# Tuning a minibinder against NAD(P)H-hydrate epimerase

The target is NAD(P)H-hydrate epimerase from Rhodobacter capsulatus. The site combines arginine-rich helices with loops offering small hydrophobic side chains and exposed backbone.

Target sequence: MTEILTSDDMRSLERAAIASGRASGLELMERAGAAVVEAIAEAWPDIRPPAVALRHAMILCGPGNNGGDGFVVARLLRRRGWKVTLYLYGEADRLPPDARANHDRWRRIGTIAPLPAAPDFSSADLVVDALFGLGLTRPLTGFGPIFAALASAGRPVLAIDLPSGRDADARADAAGWPSAPCSLAVTFHREKPAHAQLRAEGIGVIVKPIGL

Starting 94-residue binder: MKIIVKAKDLEEAYKILEELEVEMKEEKPYPYARVIFAKDGNIYLIVPISGDEVKIIIRADVDKKEFEKDKELLELLEELKENPEEALEKLKKR

Structure prediction before any mutation:
């Protein structure tokens, strides 16, 4: 039986698993990033880098734990021979602890640039949207140029949890909020209410277990 | 010039570079090799051998500008498909 969880229920479940010692936050974040990399291979089986050619992932990390998942994805894709360009929205010293730990691990082997107002995505084989996931309570402001650049480039876009800008709980007053273009959303443990809307729009949704 | 290790596949090669904490400034594909220009100033070549196996070669003795001007080296990288053992032996000597 597939259950649907609200954003609050999902956060409560994660906190309970951490508090009980069943998993650390870092373990859950590592599993989430690994699940995203698995989903990339499942959704685009011909995207794997061959031995002497590069595939280019451009990863947009936000200031929270969704961005933390993005840092894990960056490291794991780099290990698989991808070229990785990683942008951070926000300040590294304000990242939550688990996201900061994975920021620091990535920093040892890769660079982090500030997210430009209008990035050039034309070289990307894949864009990973790790800007914002389940916790958004108001419409995003100032992201219009980024979302327009994504749409104009026409590259595959994978969203961690949800396309940035979507309301996880599908509340009626969030209809029409600006959001990132998206080819595939990868969410963890259970679907959230917004995922039914994504499927109805023709956006792929994959639900990955992370041991909760 | 030093040769580090054979790796069973590309993923293991990049795992080795990660364990060595190699920060990759720039990476270029050549027809039969990947060339990584690292922040530490070294150049790392990942060279296919047979099947999925690759070899990592470290060049600590040249910078990017010297590397990209070295036509003999670039020709050796292109020869790896046709004469892999001979080309690899010449690469070791450089």
């Amino acid at each position: 039986m597939t259950e649907i969880l609200t954003s609050d229920d999902m956060r409560s479940l994660e906190r309970a698993a951490i508090a009980s010692g069943r998993a650390s936050g870092l373990e859950l974040m590592e599993r989430a990033g690994a699940a995203v990399v698995e989903a990339i291979a499942e959704a685009w089986p011909d995207i794997r880098p061959p031995a002497v050619a590069l595939r280019h992932a451009m990863i947009l990390c936000g200031p929270g734990n969704n961005g933390g998942d993005g840092f894990v994805v960056a490291r794991l894709l780099r290990r698989r021979g991808w070229k990785v360009t990683l942008y951070l929205y926000g300040e590294a010293d304000r990242l939550p602890p688990d996201a900061r730990a994975n920021h620091d691990r990535w920093r040892r082997i890769g660079t982090i640039a500030p997210l430009p107002a209008a990035p050039d995505f034309s070289s990307a084989d894949l864009v990973v949207d790790a800007l914002f996931g389940l916790g958004l309570t108001r419409p995003l402001t100032g992201f219009g140029p980024i979302f327009a650049a994504l749409a104009s480039a026409g590259r595959p876009v994978l969203a961690i949890d949800l396309p940035s800008g979507r309301d996880a709980d599908a509340r009626a007053d969030a209809a029409g909020w600006p959001s990132a273009p998206c080819s595939l959303a990868v969410t963890f443990h259970r679907e959230k209410p917004a995922h039914a809307q994504l499927r109805a729009e023709g956006i792929g949704v994959i639900v990955k277990p992370i041991g909760l | 010039m030093k040769i580090i290790v054979k790796a069973k596949d590309l993923e293991e090669a990049y795992k080795i570079l990660e364990e060595l904490e190699v920060e990759m400034k720039e990476e270029k594909p050549y027809p039969y090799a990947r060339v990584i220009f690292a922040k530490d100033g070294n150049i790392y070549l990942i060279v296919p051998i047979s099947g999925d196996e690759v070899k990592i070669i470290i060049r600590a003795d040249v910078d990017k500008k010297e590397f990209e001007k070295d036509k003999e080296l670039l020709e050796l990288l292109e020869e790896l498909k046709e004469n892999p053992e001979e080309a690899l032996e010449k690469l070791k000597k450089r």

All structures and binding outcomes here are computational estimates, with nothing measured. Each mutant is compared with the template, the best design so far, and its substitutions carry forward only if it ranks higher.

## The first helix and its surroundings

S50E+I57L+K92L is predicted to be damaging. None of these binder positions holds a steady target contact, so the contacts cannot explain why the mutant has no reliable placement.

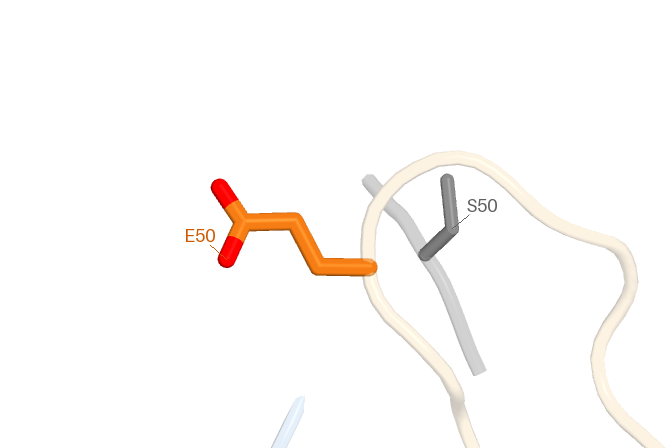
S50E, old side chain gray and new orange, with no target residue (blue in other close-ups) near enough to draw. Only one of the repeated predictions is pictured each time, with dashes for its possible hydrogen bonds; the text goes by what most predictions agree on, which may be fewer bonds.

E18D+V35E+I36Y ranks lower. In the binder's first helix, Glu18 forms a salt bridge with target Arg79 and lies against Arg75 and Ile109. The mutant's position is uncertain: aspartate may be too short, or the two strand substitutions may disturb the fold.

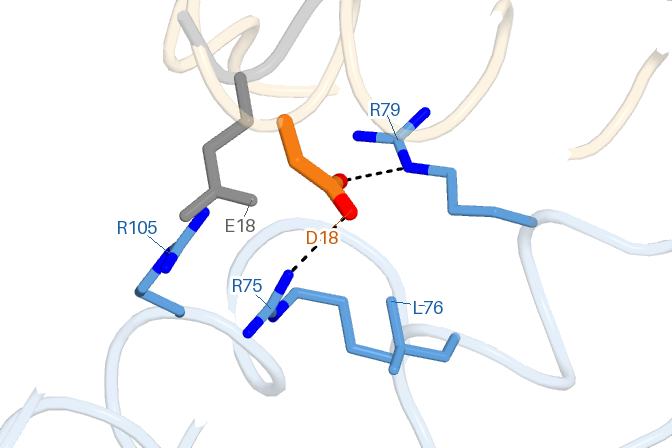
E18D with target Arg75, Leu76, Arg79 and Arg105.

K15E+M24I+P84R is predicted to be neutral, so the template stays. Binder Glu15 adds a salt bridge to target Arg79, which lysine only touched. In the following loop, Ile24 keeps methionine's contact with target Arg78 and adds a backbone hydrogen bond to Ile109. Binder Arg84 makes no lasting contact. Losing the bridge from binder Glu11 to target Arg80 may offset the gains.

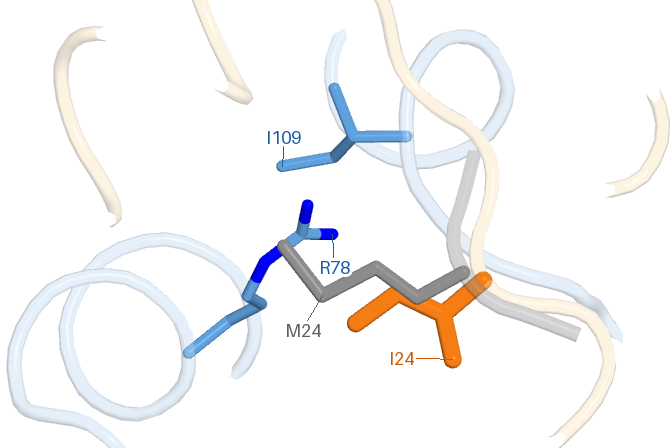
M24I with target Arg78 and Ile109.

For L10E+A33L, the predicted effect is negative. Binder Leu10 grazes the target around Ala51 and Gly81, and Ala33, on a strand, brushes target Val52. No convincing complex emerges, perhaps because charge and bulk fit these margins poorly.

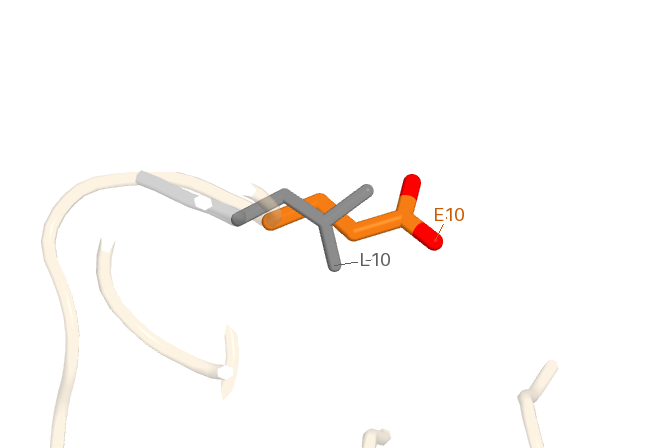
L10E, with no target residue within drawing range.

K15E+I16F+K65E is predicted to be deleterious. Of these helical binder residues, only Lys15 steadily touches the target, at Arg79. Since K15E was tolerated earlier, the unreliable docking may stem from its companions or the combination.

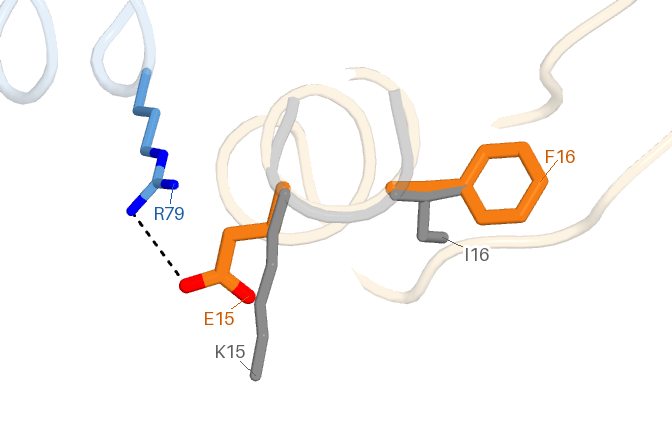
K15E and I16F with target Arg79.

## The binder's loops and the neighboring helix

M24F+P31E+Y32D is less likely to bind, by the model, and lacks a clear pose. A rigid ring may fit target Arg78 less well than flexible Met24, while the new acids replace loop residues that skim the target's hydrophobic Val52.

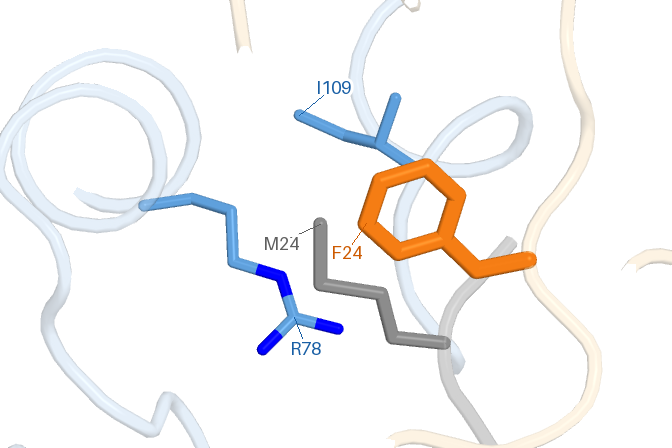
M24F with target Arg78 and Ile109.

V22K+M24E+Y32I ranks below the template, with no dependable placement. Binder Val22 sits near target Arg108, which could repel lysine. Glu24 might seem a natural partner for target Arg78, but methionine's nonpolar contact may matter more. The substitution beside target Val52 could also contribute.

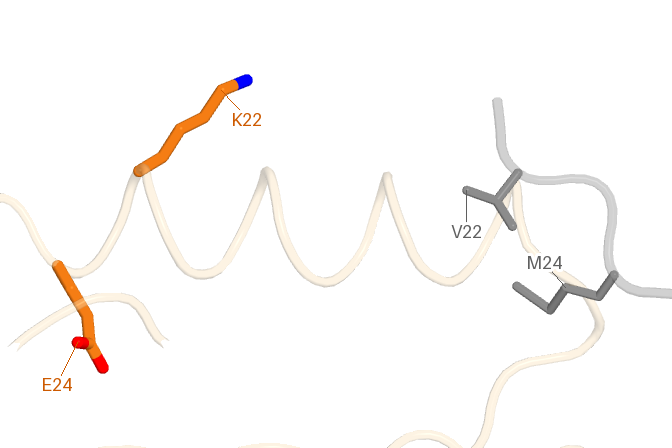
M24E and V22K, with no target residue near enough to show.

E18W+Y30V+P31V has a negative predicted effect. Tryptophan cannot reproduce Glu18's salt bridge to target Arg79, and the valines alter a stretch lightly touching target Val52. Either could explain the unresolved binding mode.

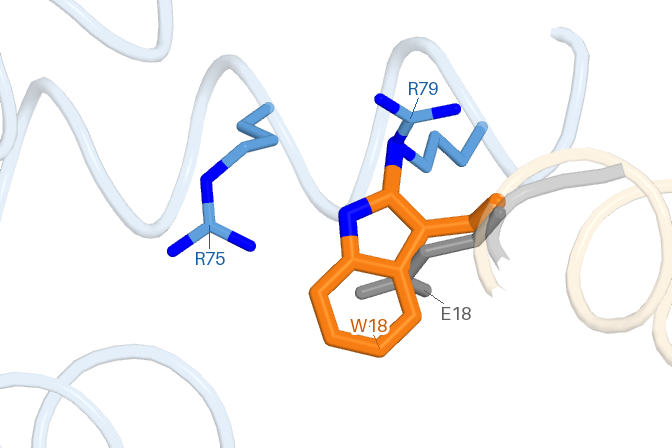
E18W with target Arg75 and Arg79.

E18D+Y32K is predicted to be damaging, and its pose is uncertain. The acid facing target Arg79 again loses a methylene, suggesting that reach matters, although placing lysine beside target Val52 is another possible cause.

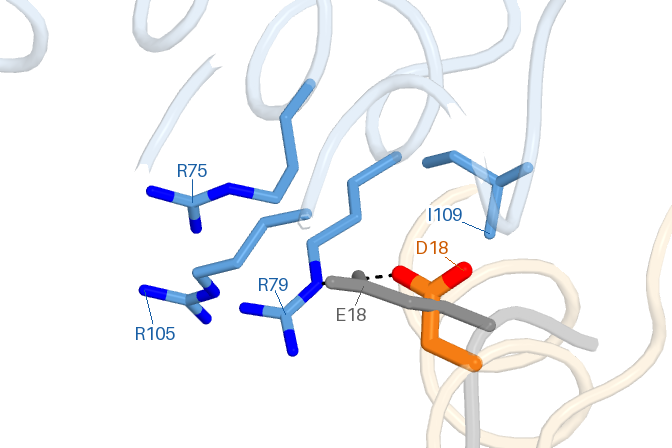
E18D with target Arg75, Arg79, Arg105 and Ile109.

I16F+M24I+E26D is predicted to be beneficial and becomes the template. Ile24 again retains the contact with target Arg78 and gains the backbone hydrogen bond to Ile109, possibly because its branched side chain favors an extended backbone. Binder Asp26 now just reaches target Lys83, Phe16 stays off the interface, and Glu11 loses its bridge to target Arg80. M24I also appeared in a neutral mutant, so it cannot take sole credit.

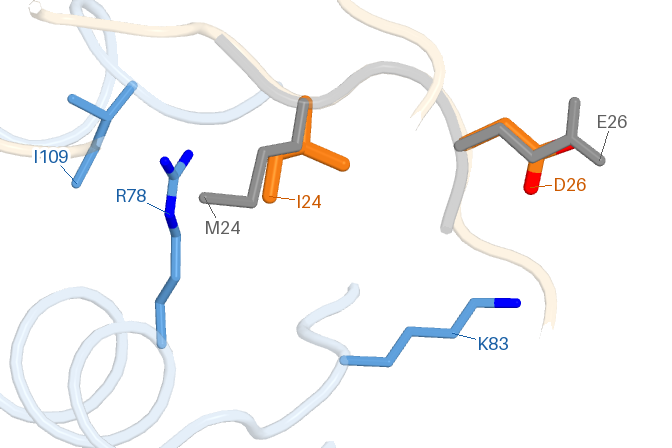
M24I and E26D with target Arg78, Lys83 and Ile109.

## The helix face, strands and scaffold

Y14D+P29A+A33L ranks far lower. Binder Tyr14 lies across target Arg78, Arg79 and Gly81, while Pro29 rests on target Leu54. Shrinking both probably removes useful packing, and Leu33 adds bulk near target Val52. The mutant cannot be placed reliably.

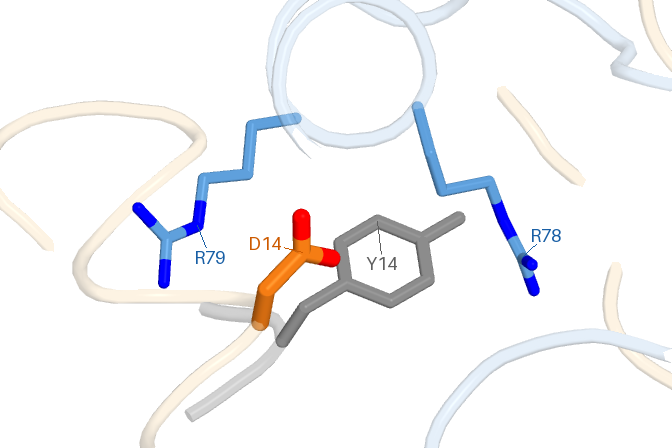
Y14D with target Arg78 and Arg79.

I57L+D63N+L91F is predicted to be advantageous and is carried forward. None of these positions steadily contacts the target before or after, so the effect is presumably indirect. Binder Glu23 gains a salt bridge to target Arg107, and binder Pro48 meets target Ala51. Against that, binder Lys39 approaches the like-charged Arg107, and Glu27 leaves target Leu54.

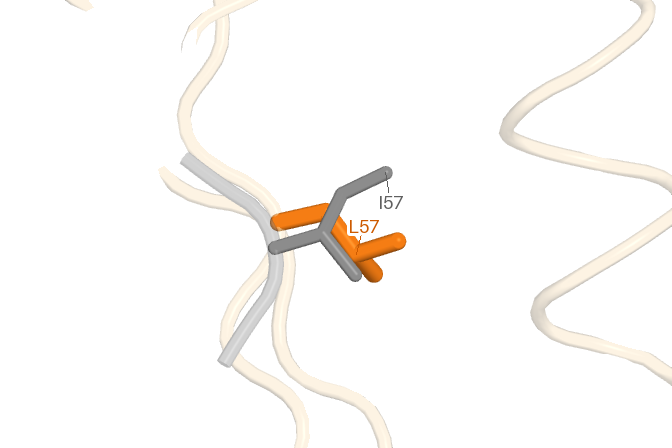
I57L, with no target residue close enough to appear.

The predicted effect of L10E+Y14D+K69E is strongly negative. Binder Leu10 and Tyr14 both cover target Gly81, whereas Lys69 is off the interface. Docking again becomes unreliable without the tyrosine, suggesting that acids cannot replace close packing even on a basic surface.

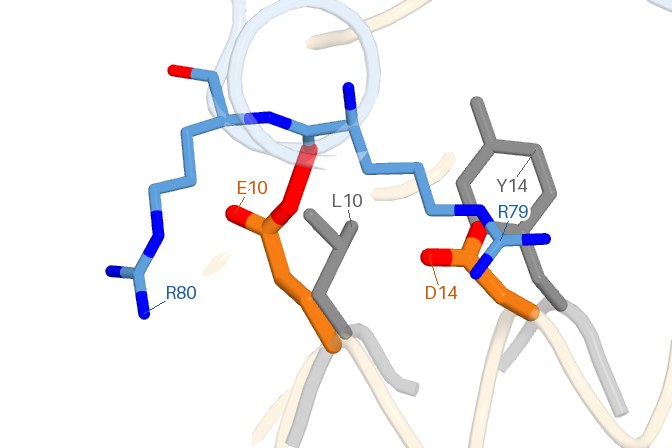
L10E and Y14D with target Arg79 and Arg80.

E27I+K28W+R34V is much less likely to bind, by the model. Binder Arg34 hydrogen-bonds to the backbone of target Pro50, Ala51, Ala53 and Gly81, which valine's side chain cannot do. Isoleucine also forfeits Glu27's current salt bridge to target Arg78, and Trp28 adds bulk near target Leu54. The missing polar groups plausibly explain why no clear pose remains.

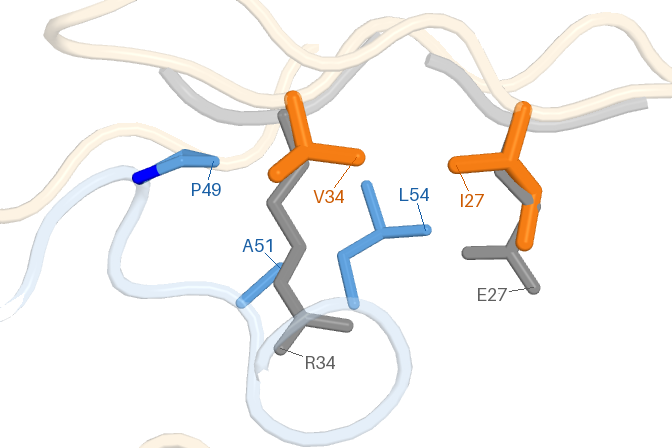
R34V and E27I with target Pro49, Ala51 and Leu54.

## The acidic patch and the loop facing target Val52

E18Q+E23D ranks lower. Gln18 still touches target Ile109 but trades the Arg79 salt bridge for a hydrogen bond. The shorter Asp23 loses both target Arg107 and Ile109. Packing also shifts elsewhere, with binder Ile24 leaving target Arg78 and Glu27 regaining target Leu54. Weaker charge pairing is a likely cause.

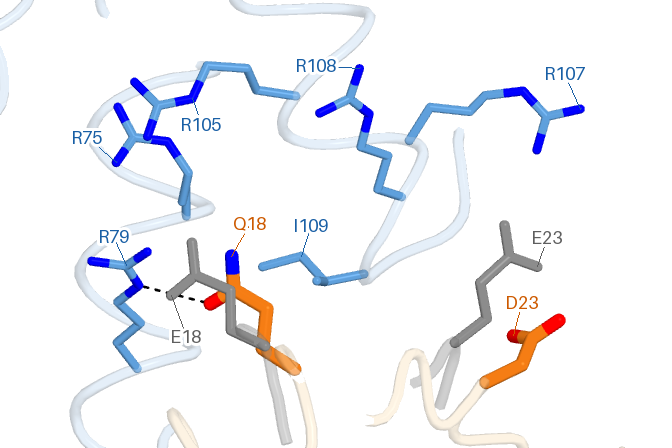
E18Q and E23D with target residues including Arg79, Arg107 and Ile109.

E19D+Y32G is predicted to be highly beneficial and becomes the template. The contacts say little about why: position 19 stays off the target, and Gly32, like tyrosine, only skims target Val52. Binder Glu27 gains contact with target Lys83, while target Arg107 loses both its bridge to Glu23 and its unfavorable neighbor Lys39. Glycine may let the loop relax.

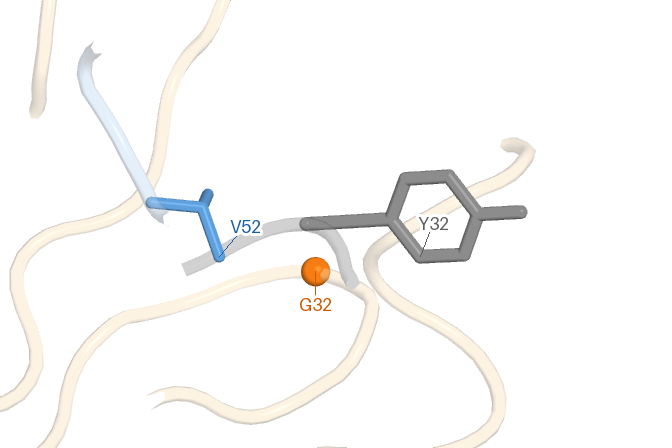
Y32G with target Val52.

K15E+I24M+G32F ranks far below the template, without a trustworthy pose. It restores methionine, which lacked the backbone bond to target Ile109, puts a ring back near Val52 and reverses a charge beside Arg79. Undoing the two loop changes may be responsible.

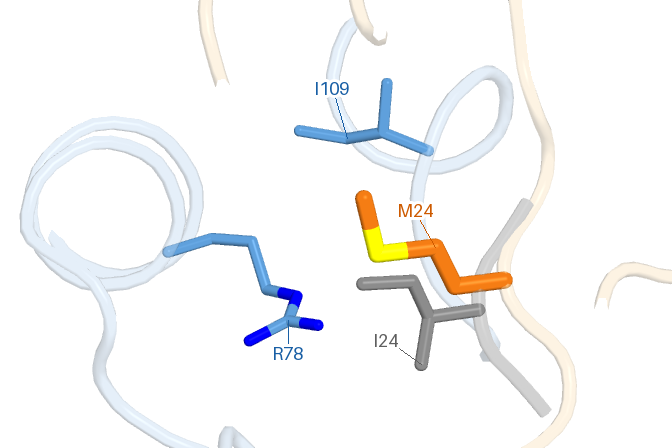
I24M with target Arg78 and Ile109.

E18W+Y30M+A33F is predicted to be severely deleterious. Tryptophan again removes the acid paired with target Arg79, and the strand substitutions may disrupt the fit near target Val52. The model finds no convincing arrangement.

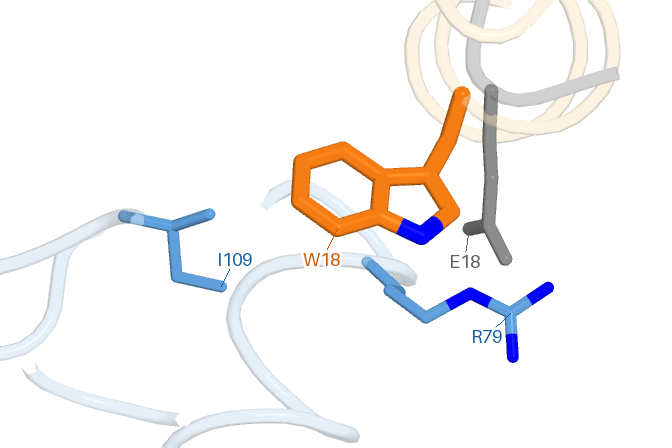
E18W with target Arg79 and Ile109.

## The whole interface

The best design carries I16F+E19D+M24I+E26D+Y32G+I57L+D63N+L91F. It ranks far above the start, with a confidently predicted interface.

Final sequence: MKIIVKAKDLEEAYKFLEDLEVEIKDEKPYPGARVIFAKDGNIYLIVPISGDEVKILIRADVNKKEFEKDKELLELLEELKENPEEALEKFKKR

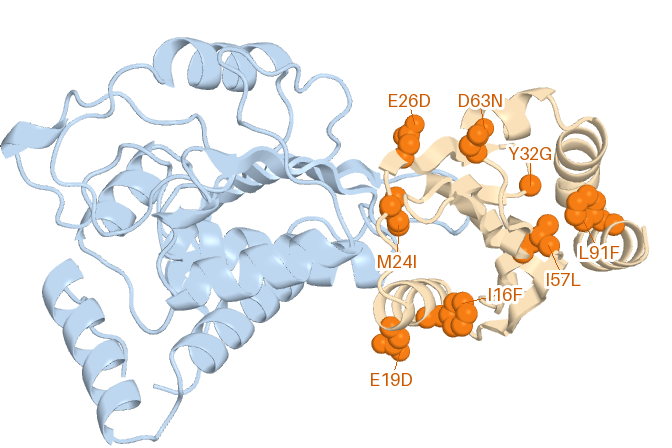
The final complex, target pale blue and binder pale orange, with substituted side chains as orange spheres.

The predictions favor a binder that both covers the target's arginines and pairs with their charge. On the helix, that means nonpolar Leu10 and aromatic Tyr14 over target Gly81, with the ring extending across Arg78 and Arg79, plus a full-length glutamate at 18 reaching Arg79. Further along, they favor branched, hydrophobic Ile24 against target Arg78, with its backbone bonded to Ile109, and accommodate Asp26 in a salt bridge with target Lys83.

At the target's Pro50 to Leu54 loop, the favored design supplies Arg34 for backbone hydrogen bonds, Pro29 and Pro48 for nonpolar contact, and glycine at 32. Because substitutions always came in groups, these preferences are inferences. The predictions argue against acids at 10 and 14, shortening or neutralizing Glu18, giving up Arg34, and adding bulk at 33.